Mutating a minibinder against 4-carboxymuconolactone decarboxylase

A histidine projects from a helix on the surface of 4-carboxymuconolactone decarboxylase from the FCB group, with a proline beside it and charged side chains nearby. A 67-residue helical minibinder is built against this site. Every structure and binding outcome described here is a computer prediction, not a measurement.

Target sequence: MFYERARTLLPLHTGPGPRFTMSKSRIRQLDTDALDDDQRRVYDTIIASRGNAHGPFRIWLHSPELADKAQQLGEYVRFQSRLEPRFSELAILVTSRAWDCQTEWSLHEPHALEAGIAPELLEAVRLSQYPEFEREDEQSVYDFTAELVYNRFVQERTFANAVATVGDAGVVDLTGLVGYYSMVAMTLNAFQVPLPEGTKPLLVDCPTFR

Starting binder: MSRLERLFERIAEIFDEEALEAWFEMVLEDYESMEPYLGEEDREKKERFKELFEEFMERYRREREER

This is the structural model for those sequences.
């Protein structure tokens, strides 16, 4: 199992509890009424391109240069990369599962299904089980992503299969996508950004932080 | 049953009506954020997602009202 790499870190209370972080974030998610000039400029750019600044953006805006560069990278990896959505969305969900990121999982699961990923495959990912693959191209993307996020290294055979599937530039884009969504997940987790109001956790066996 | 409808059924095992609607709003807002980058086919995906969810919620509410 490629994702079995140790989560052995200092003490988290892990359990099958339904309670993910439900408190306010560790720093405030910036309000549009309280932005300084640099934050406003970057916020307006985000709104002009995306229509909203949900998720990590109101945390990132505390550091406007970071927010601007991150939103540009996000735009590329999500909308302008060489990867077809079927591969991008699969890699996003594998990454989200590895980081126990409830918000990213809940948001992207519908997109992955519409891109053609089988529900049974996604259910296996949600349950931290190795999926049964009907398509070798999806297996190549899954194995690359899972090895990268869980083992921090990719085996030669897995790398070669990924190149055969998406090409050299595609593997660079895939790596960038995994890195970007890992940063999103790290932001949401480190700052304890709550789930969107009214929603509930869909991932099981996630750590609790209180 | 479509892939999305199967997802709605699974989520409904965990979410109540309020949570289902909140989740739907979150996904819909994400579709809206994508619209400047999407072609016509992808915009049709947003409308299809809305239609399927509305049909699912009609059935969901009706089943809760059965005696």
């Amino acid at each position: 199992m490629f994702y079995e790499r140790a989560r052995t870190l200092l003490p988290l209370h892990t359990g099958p509890g339904p309670r993910f972080t439900m408190s306010k974030s560790r720093i405030r998610q910036l309000d549009t009424d309280a932005l300084d000039d640099d934050q406003r400029r970057v916020y307006d750019t985000i709104i002009a391109s995306r229509g909203n600044a949900h998720g990590p953006f109101r945390i990132w805006l505390h550091s406007p240069e970071l927010a601007d560069k991150a939103q540009q990278l996000g735009e590329y990896v999500r909308f302008q990369s060489r990867l077809e959505p079927r591969f991008s969305e699969l890699a996003i969900l594998v990454t989200s599962r590895a980081w126990d990121c409830q918000t990213e999982w809940s948001l992207h699961e519908p997109h992955a299904l519409e891109a053609g990923i089988a529900p049974e495959l996604l259910e296996a990912v949600r349950l931290s089980q190795y999926p049964e693959f009907e398509r070798e191209d999806e297996q190549s993307v899954y194995d690359f992503t899972a090895e990268l996020v869980y083992n921090r290294f990719v085996q030669e055979r897995t790398f070669a299969n990924a190149v055969a599937t998406v090409g050299d530039a595609g593997v660079v884009d895939l790596t960038g996508l995994v890195g970007y969504y890992s940063m999103v997940a790290m932001t949401l987790n480190a700052f304890q950004v709550p789930l969107p109001e009214g929603t509930k956790p869909l991932l099981v066996d996630c750590p609790t932080f209180r | 049953m479509s892939r999305l409808e199967r997802l709605f059924e699974r989520i409904a095992e965990i979410f109540d009506e309020e949570a289902l609607e909140a989740w739907f709003e979150m996904v819909l807002e994400d579709y809206e954020s994508m619209e400047p980058y999407l072609g016509e086919e992808d915009r049709e995906k947003k409308e299809r997602f809305k239609e399927l969810f509305e049909e699912f919620m009609e059935r969901y509410r009706r089943e809760r009202e059965e005696r």

The histidine is target H111, which meets D30, Y31 and M34 on the binder's second helix. That helix runs from target K200 at one end to target E75 and F79 at the other, while the first helix covers target P110, L113 and P119. Each trial mutates the current lead, initially the starting binder, and is compared with it.

Trial 1, Y31F+M34E, gives a large predicted loss. In the current lead, Y31 rests on target H111 and hydrogen-bonds to E114, while M34 lies against target R78, F79 and H111. The mutations remove a hydroxyl and add a charge, but the variant has no reliable placement to show what follows.

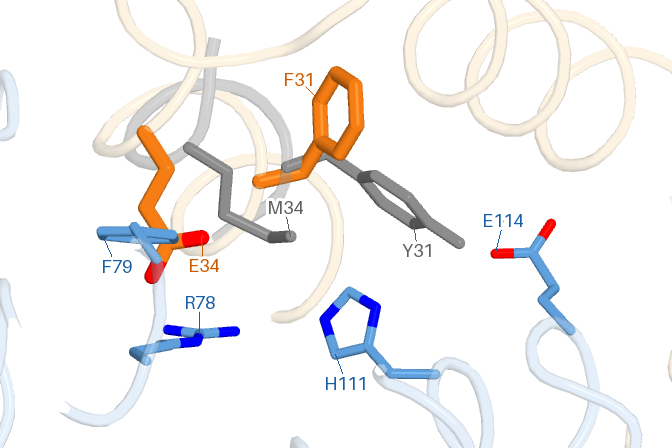
Y31F and M34E overlaid on the earlier pose near target R78, F79, H111 and E114, with old side chains gray, new ones orange and target residues blue. The close-ups each come from a single predicted structure, whose polar contacts are dashed; some don't hold up in repeat predictions, and the text doesn't count them.

Trial 2 makes E21L+M34E+Y37L, and predicted binding is greatly reduced. E21 has no lasting contact, but Y37 lies on target F79 and hydrogen-bonds to E75 and the S49 backbone. A leucine side chain cannot make those bonds. With the variant's position uncertain, the mutations' effects cannot be separated.

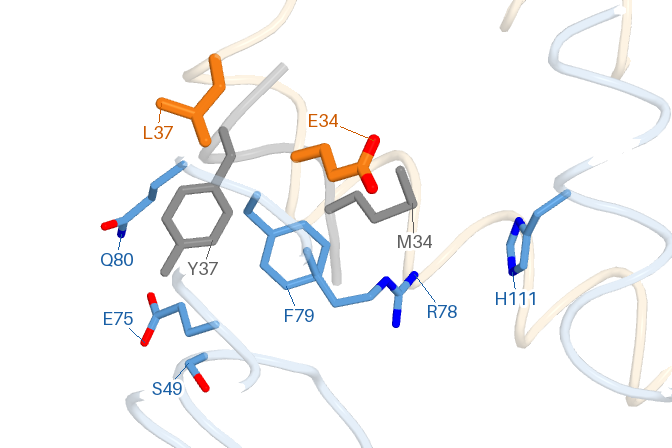
Y37L and M34E with target S49, E75, R78, F79 and H111.

In trial 3, D16W+A19Y+W23H brings a large predicted loss. No convincing complex emerges. The mutations remove D16's salt bridge to target K200, add bulk at A19 beside that lysine, and shrink W23, which covers target S106 and P110 and bonds to the S106 backbone. Any of these could contribute.

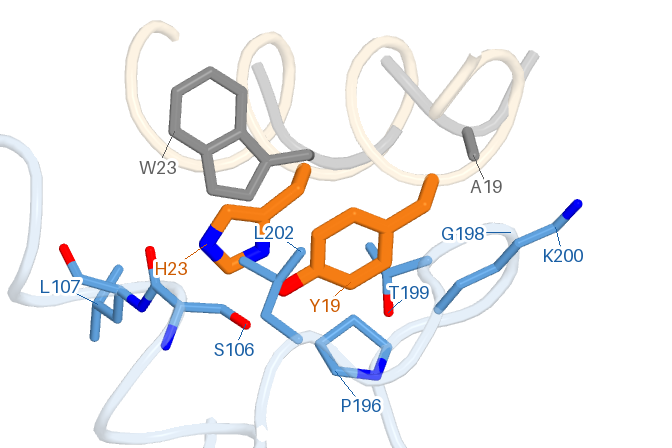
A19Y and W23H overlaid on the earlier pose near target S106, G198 and K200.

Trial 4, A19S+E21L, leaves predicted binding essentially unchanged. Serine keeps the alanine's contact with target K200 and adds a hydrogen bond to the G198 backbone, while position 21 still has no regular partner. An extra hydrogen bond need not help, perhaps because it replaces one to water. The variant is not kept.

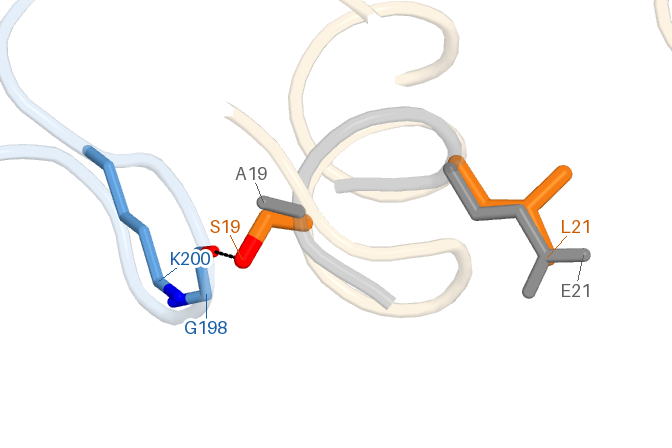
A19S and E21L with target G198 and K200.

Trial 5 tests I11Q+I14K+P36V, with a large predicted loss. Q11 still touches target L202, but puts a polar group against a nonpolar one. K14 brings positive charge close to target R126, and binder D16 loses its bridge to K200. Position 36 only grazes target S49 either way, so the first helix is the likelier source of trouble.

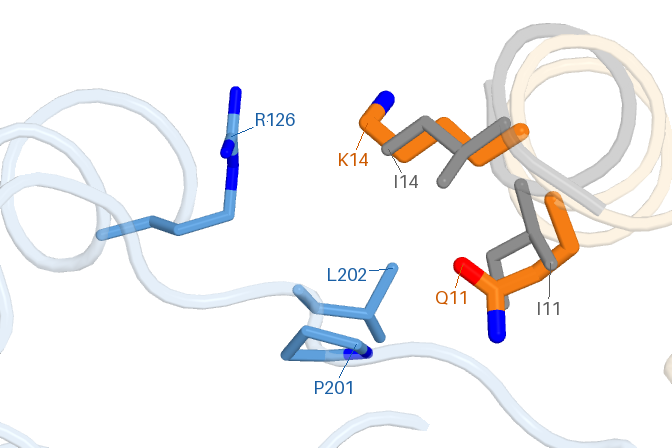
I11Q and I14K with target R126, P201 and L202.

With L4V+Y37A in trial 6, predicted binding is sharply reduced. V4 keeps the leucine's contact with target E114 but no longer reaches P110. A37 still touches target F79, yet gives up the tyrosine's packing and hydrogen bonds with S49 and E75. Shortening these side chains probably loosens both helices.

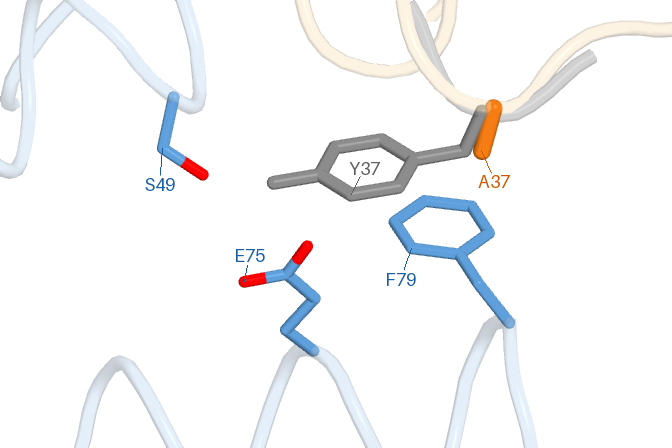
Y37A with target S49, E75 and F79.

Trial 7 combines R6G+D30Y+K45F and yields a large predicted loss. The binder finds no dependable position. Glycine removes R6's salt bridge to target E120 and tends to destabilize helices. Tyrosine puts a bulky neutral ring where D30 pairs with target R78 and hydrogen-bonds to H111. K45 only brushes target E114, making it a weaker suspect.

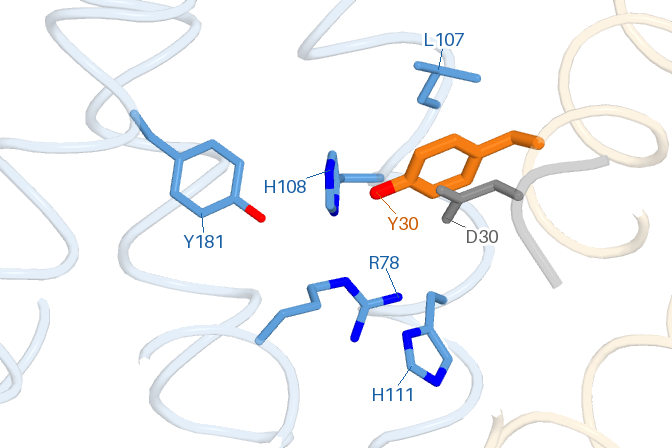
D30Y with target R78, L107 and H111.

After R6E+R10K in trial 8, predicted binding is about the same. Position 6 loses its bridge to target E120 and most of its contact with P119. K10 keeps the arginine's bridge to target E123 but not to E109. These ion pairs appear dispensable, as water-exposed ones often are. The current lead stays.

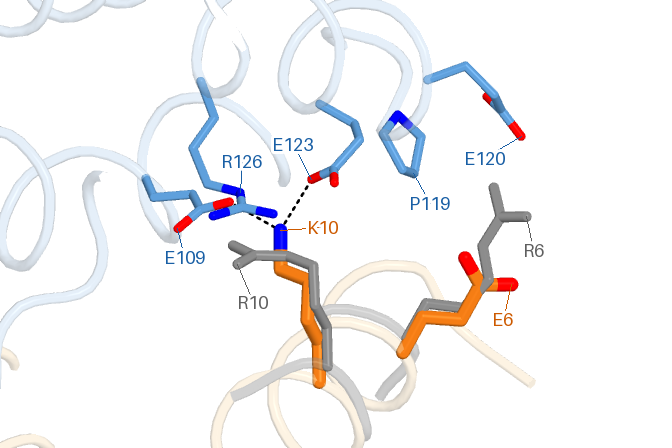
R6E and R10K with target E109, P119, E120, E123 and R126.

Trial 9, L4N+L7A, produces a large predicted loss. Between them, the two leucines cover target E109, P110, L113 and E114. The variant cannot be placed with confidence, plausibly because polar asparagine and tiny alanine offer too little nonpolar surface to seat the first helix.

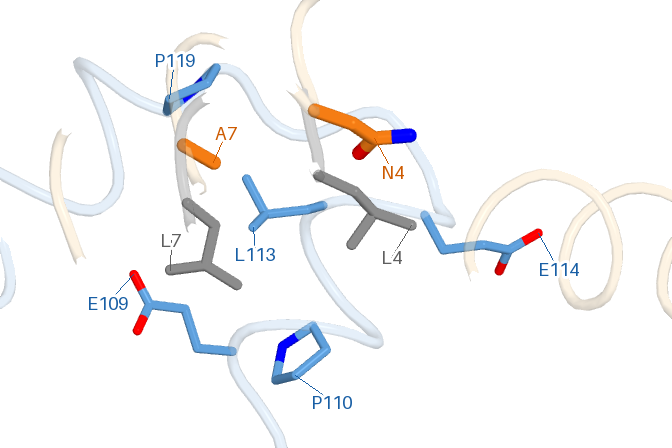
L4N and L7A with target E109, P110, L113 and E114.

Trial 10 introduces R6H+F15I+D30Q, and predicted binding is much reduced. H6 keeps target P119 but loses E120, and I15 keeps target L202 but loses K200. Q30 still touches target L107 and bonds to H111, but a neutral amide cannot form the salt bridge to R78. Since trial 8 tolerates losing the E120 bridge, the missing charge at position 30 is a more plausible cause.

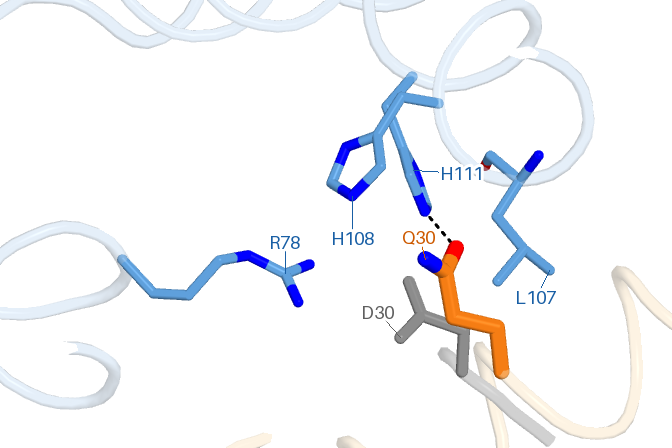
D30Q with target R78, L107 and H111.

For trial 11, E29M+D30E+Y37E, the result is a large predicted loss. The variant has no trustworthy pose. Methionine gives up E29's hydrogen bond to target H54, position 30 grows longer beside target R78 and H111, and an acid replaces Y37 next to the acidic target E75. Repulsion there is one possible explanation.

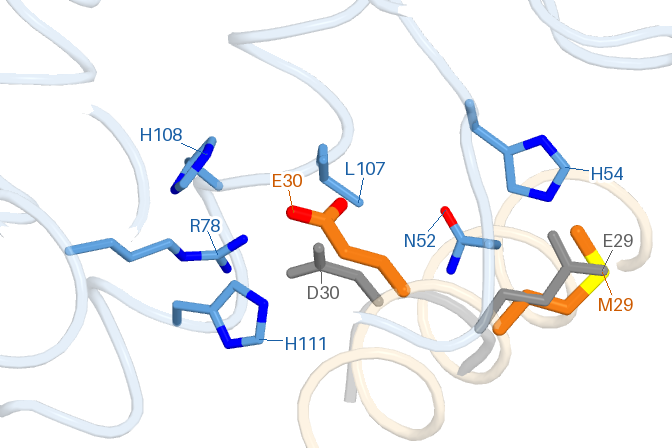
E29M and D30E overlaid on the earlier pose near target H54, R78 and H111.

Trial 12, I11F+A22M, gives a predicted loss. F11 reaches target S106 as well as L202, and M22 touches target P196 in place of G198. Meanwhile binder R6 leaves target P119 and E120, and R10 leaves E123. The added bulk may shift the first helix.

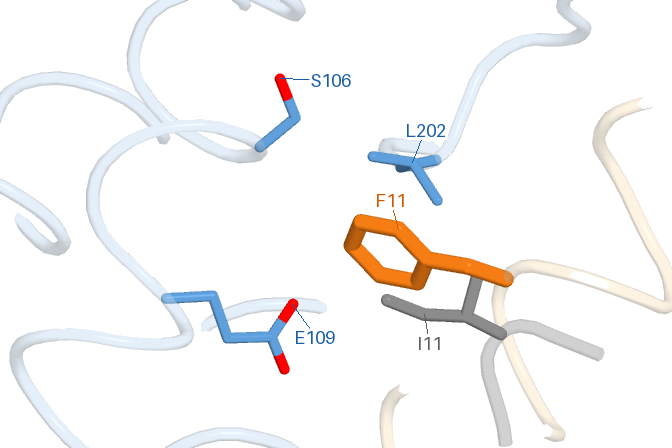
I11F with target S106, E109 and L202.

Trial 13, F15Q+Y31F+M34E, gives a predicted gain. Where F15 lay on target K200 and L202, Q15 lies on T199 and K200 and hydrogen-bonds to the K200 backbone. F31 loses the hydrogen bond to target E114 but packs against P110, H111 and E114, while E34 retains only F79.

The sole difference from trial 1 is F15Q, so that mutation rescues the other two, although its effect alone is untested. A polar residue may suit this binder loop better. The variant becomes the current lead.

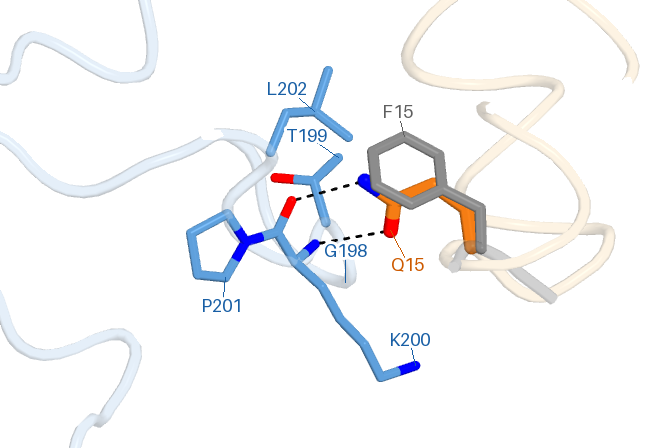
F15Q with target T199, K200 and L202.

Trial 14 applies D16A+D30E, and predicted binding is greatly reduced. Position 16 has no stable contact before or after, which points toward position 30. E30 keeps the bridge to target R78 but loses L107 and H111. Binder E34 now engages R78 and H111, and binder W23 comes away from target S106. One extra methylene seems enough to disturb the fit, even with the charge preserved.

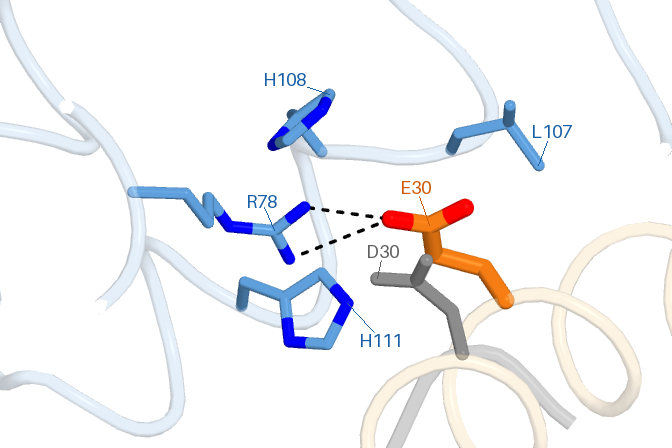
D30E with target R78, L107 and H111.

In trial 15, M26Q+S33F causes a large predicted loss. M26 covers target S106 and L107 in the current lead, and S33 hydrogen-bonds to target N52 and the R50 backbone. Glutamine makes the first site polar, and phenylalanine may crowd the second. No reliable complex is available to distinguish these effects.

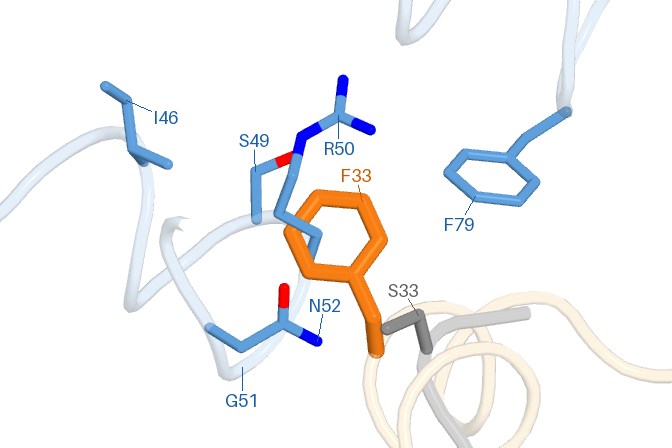
S33F overlaid on the earlier pose near target S49, R50 and N52.

Trial 16 makes D16E+A19N+D30W, with a large predicted loss. The binder's placement becomes uncertain. D16 has no regular partner and A19 touches target T199, whereas D30 fits among target R78, L107 and H111. Tryptophan has neither the charge nor the compactness of aspartate, making it the likeliest cause.

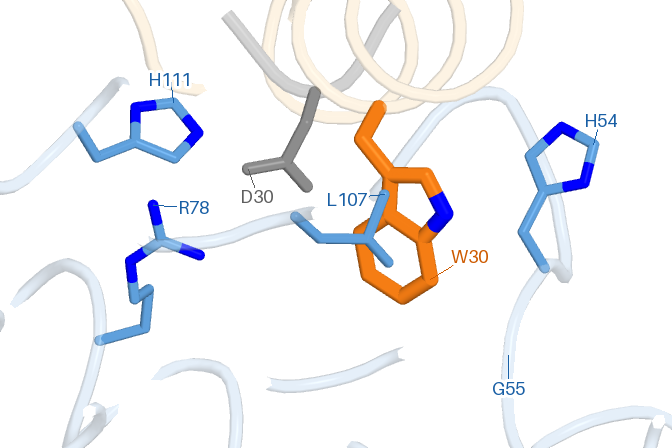
D30W with target H54, R78, L107 and H111.

With E13K+Q15D in trial 17, predicted binding is improved. Position 13 makes no steady contact in either form, and D15 gives up the glutamine's contacts with target T199 and K200. Nearby, binder A19 moves from T199 to K200, and A22 settles on target G198 and T199. The contacts do not clearly explain the gain, though Q15's hydrogen bond is evidently dispensable. Both mutations enter the current lead.

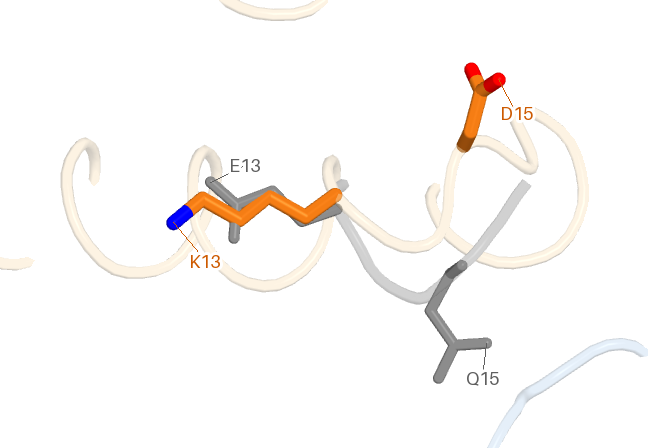
E13K and Q15D, with the old binder overlaid on the new pose and no target residue near enough to draw.

Trial 18, R6M+E29Q, leaves predicted binding effectively unchanged. M6 keeps the contact with target P119 without the bridge to E120. Q29 preserves the hydrogen bond to target H54 but no longer rests on N52. Neither charge seems necessary, and the current lead is retained.

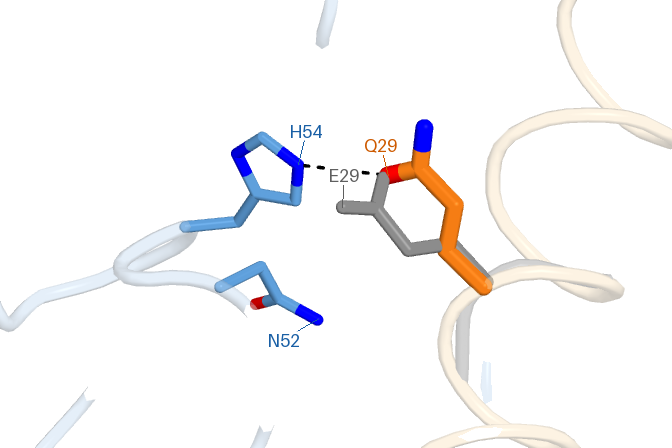
E29Q with target N52 and H54.

The best design is the one from trial 17, which differs from the start by E13K+F15D+Y31F+M34E. Its predicted binding is improved over the starting binder, and its interface is modelled with confidence.

Final binder: MSRLERLFERIAKIDDEEALEAWFEMVLEDFESEEPYLGEEDREKKERFKELFEEFMERYRREREER

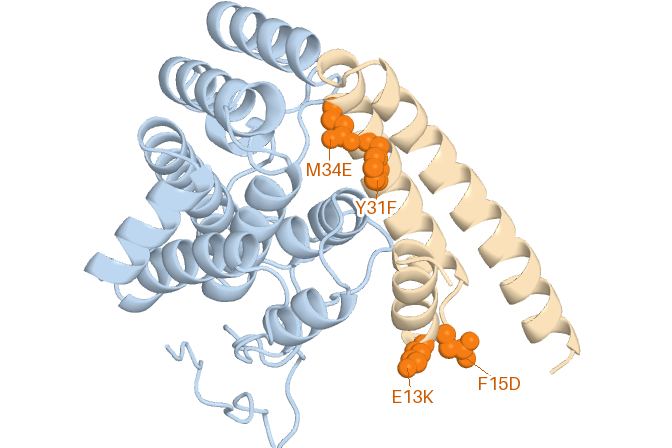
The final complex, with the target pale blue, the binder pale orange and side chains that differ from the start as orange spheres.

The predictions favor a short acid at binder position 30, where aspartate reaches target R78, L107 and H111 together. Every variant replacing it fares much worse, although each carries other mutations. With the same caveat, they favor tyrosine at 37 against target S49, E75 and F79, leucines at 4 and 7 over target P110 and L113, W23 and M26 against target S106, and a small hydrogen-bonding residue at 33 beside target R50 and N52.

Near the target loop from G198 to L202, the favored designs keep isoleucine at 11, small residues at 19 and 22, and a polar or acidic residue at 15, which need not touch the target. F31 and E34 are favored only in company with that change at 15. The charges at 6 and 29 appear flexible. The predictions argue against adding bulk at the snug positions, stripping the nonpolar contacts, lengthening or neutralizing D30, and probably placing like charges beside target R126 or E75.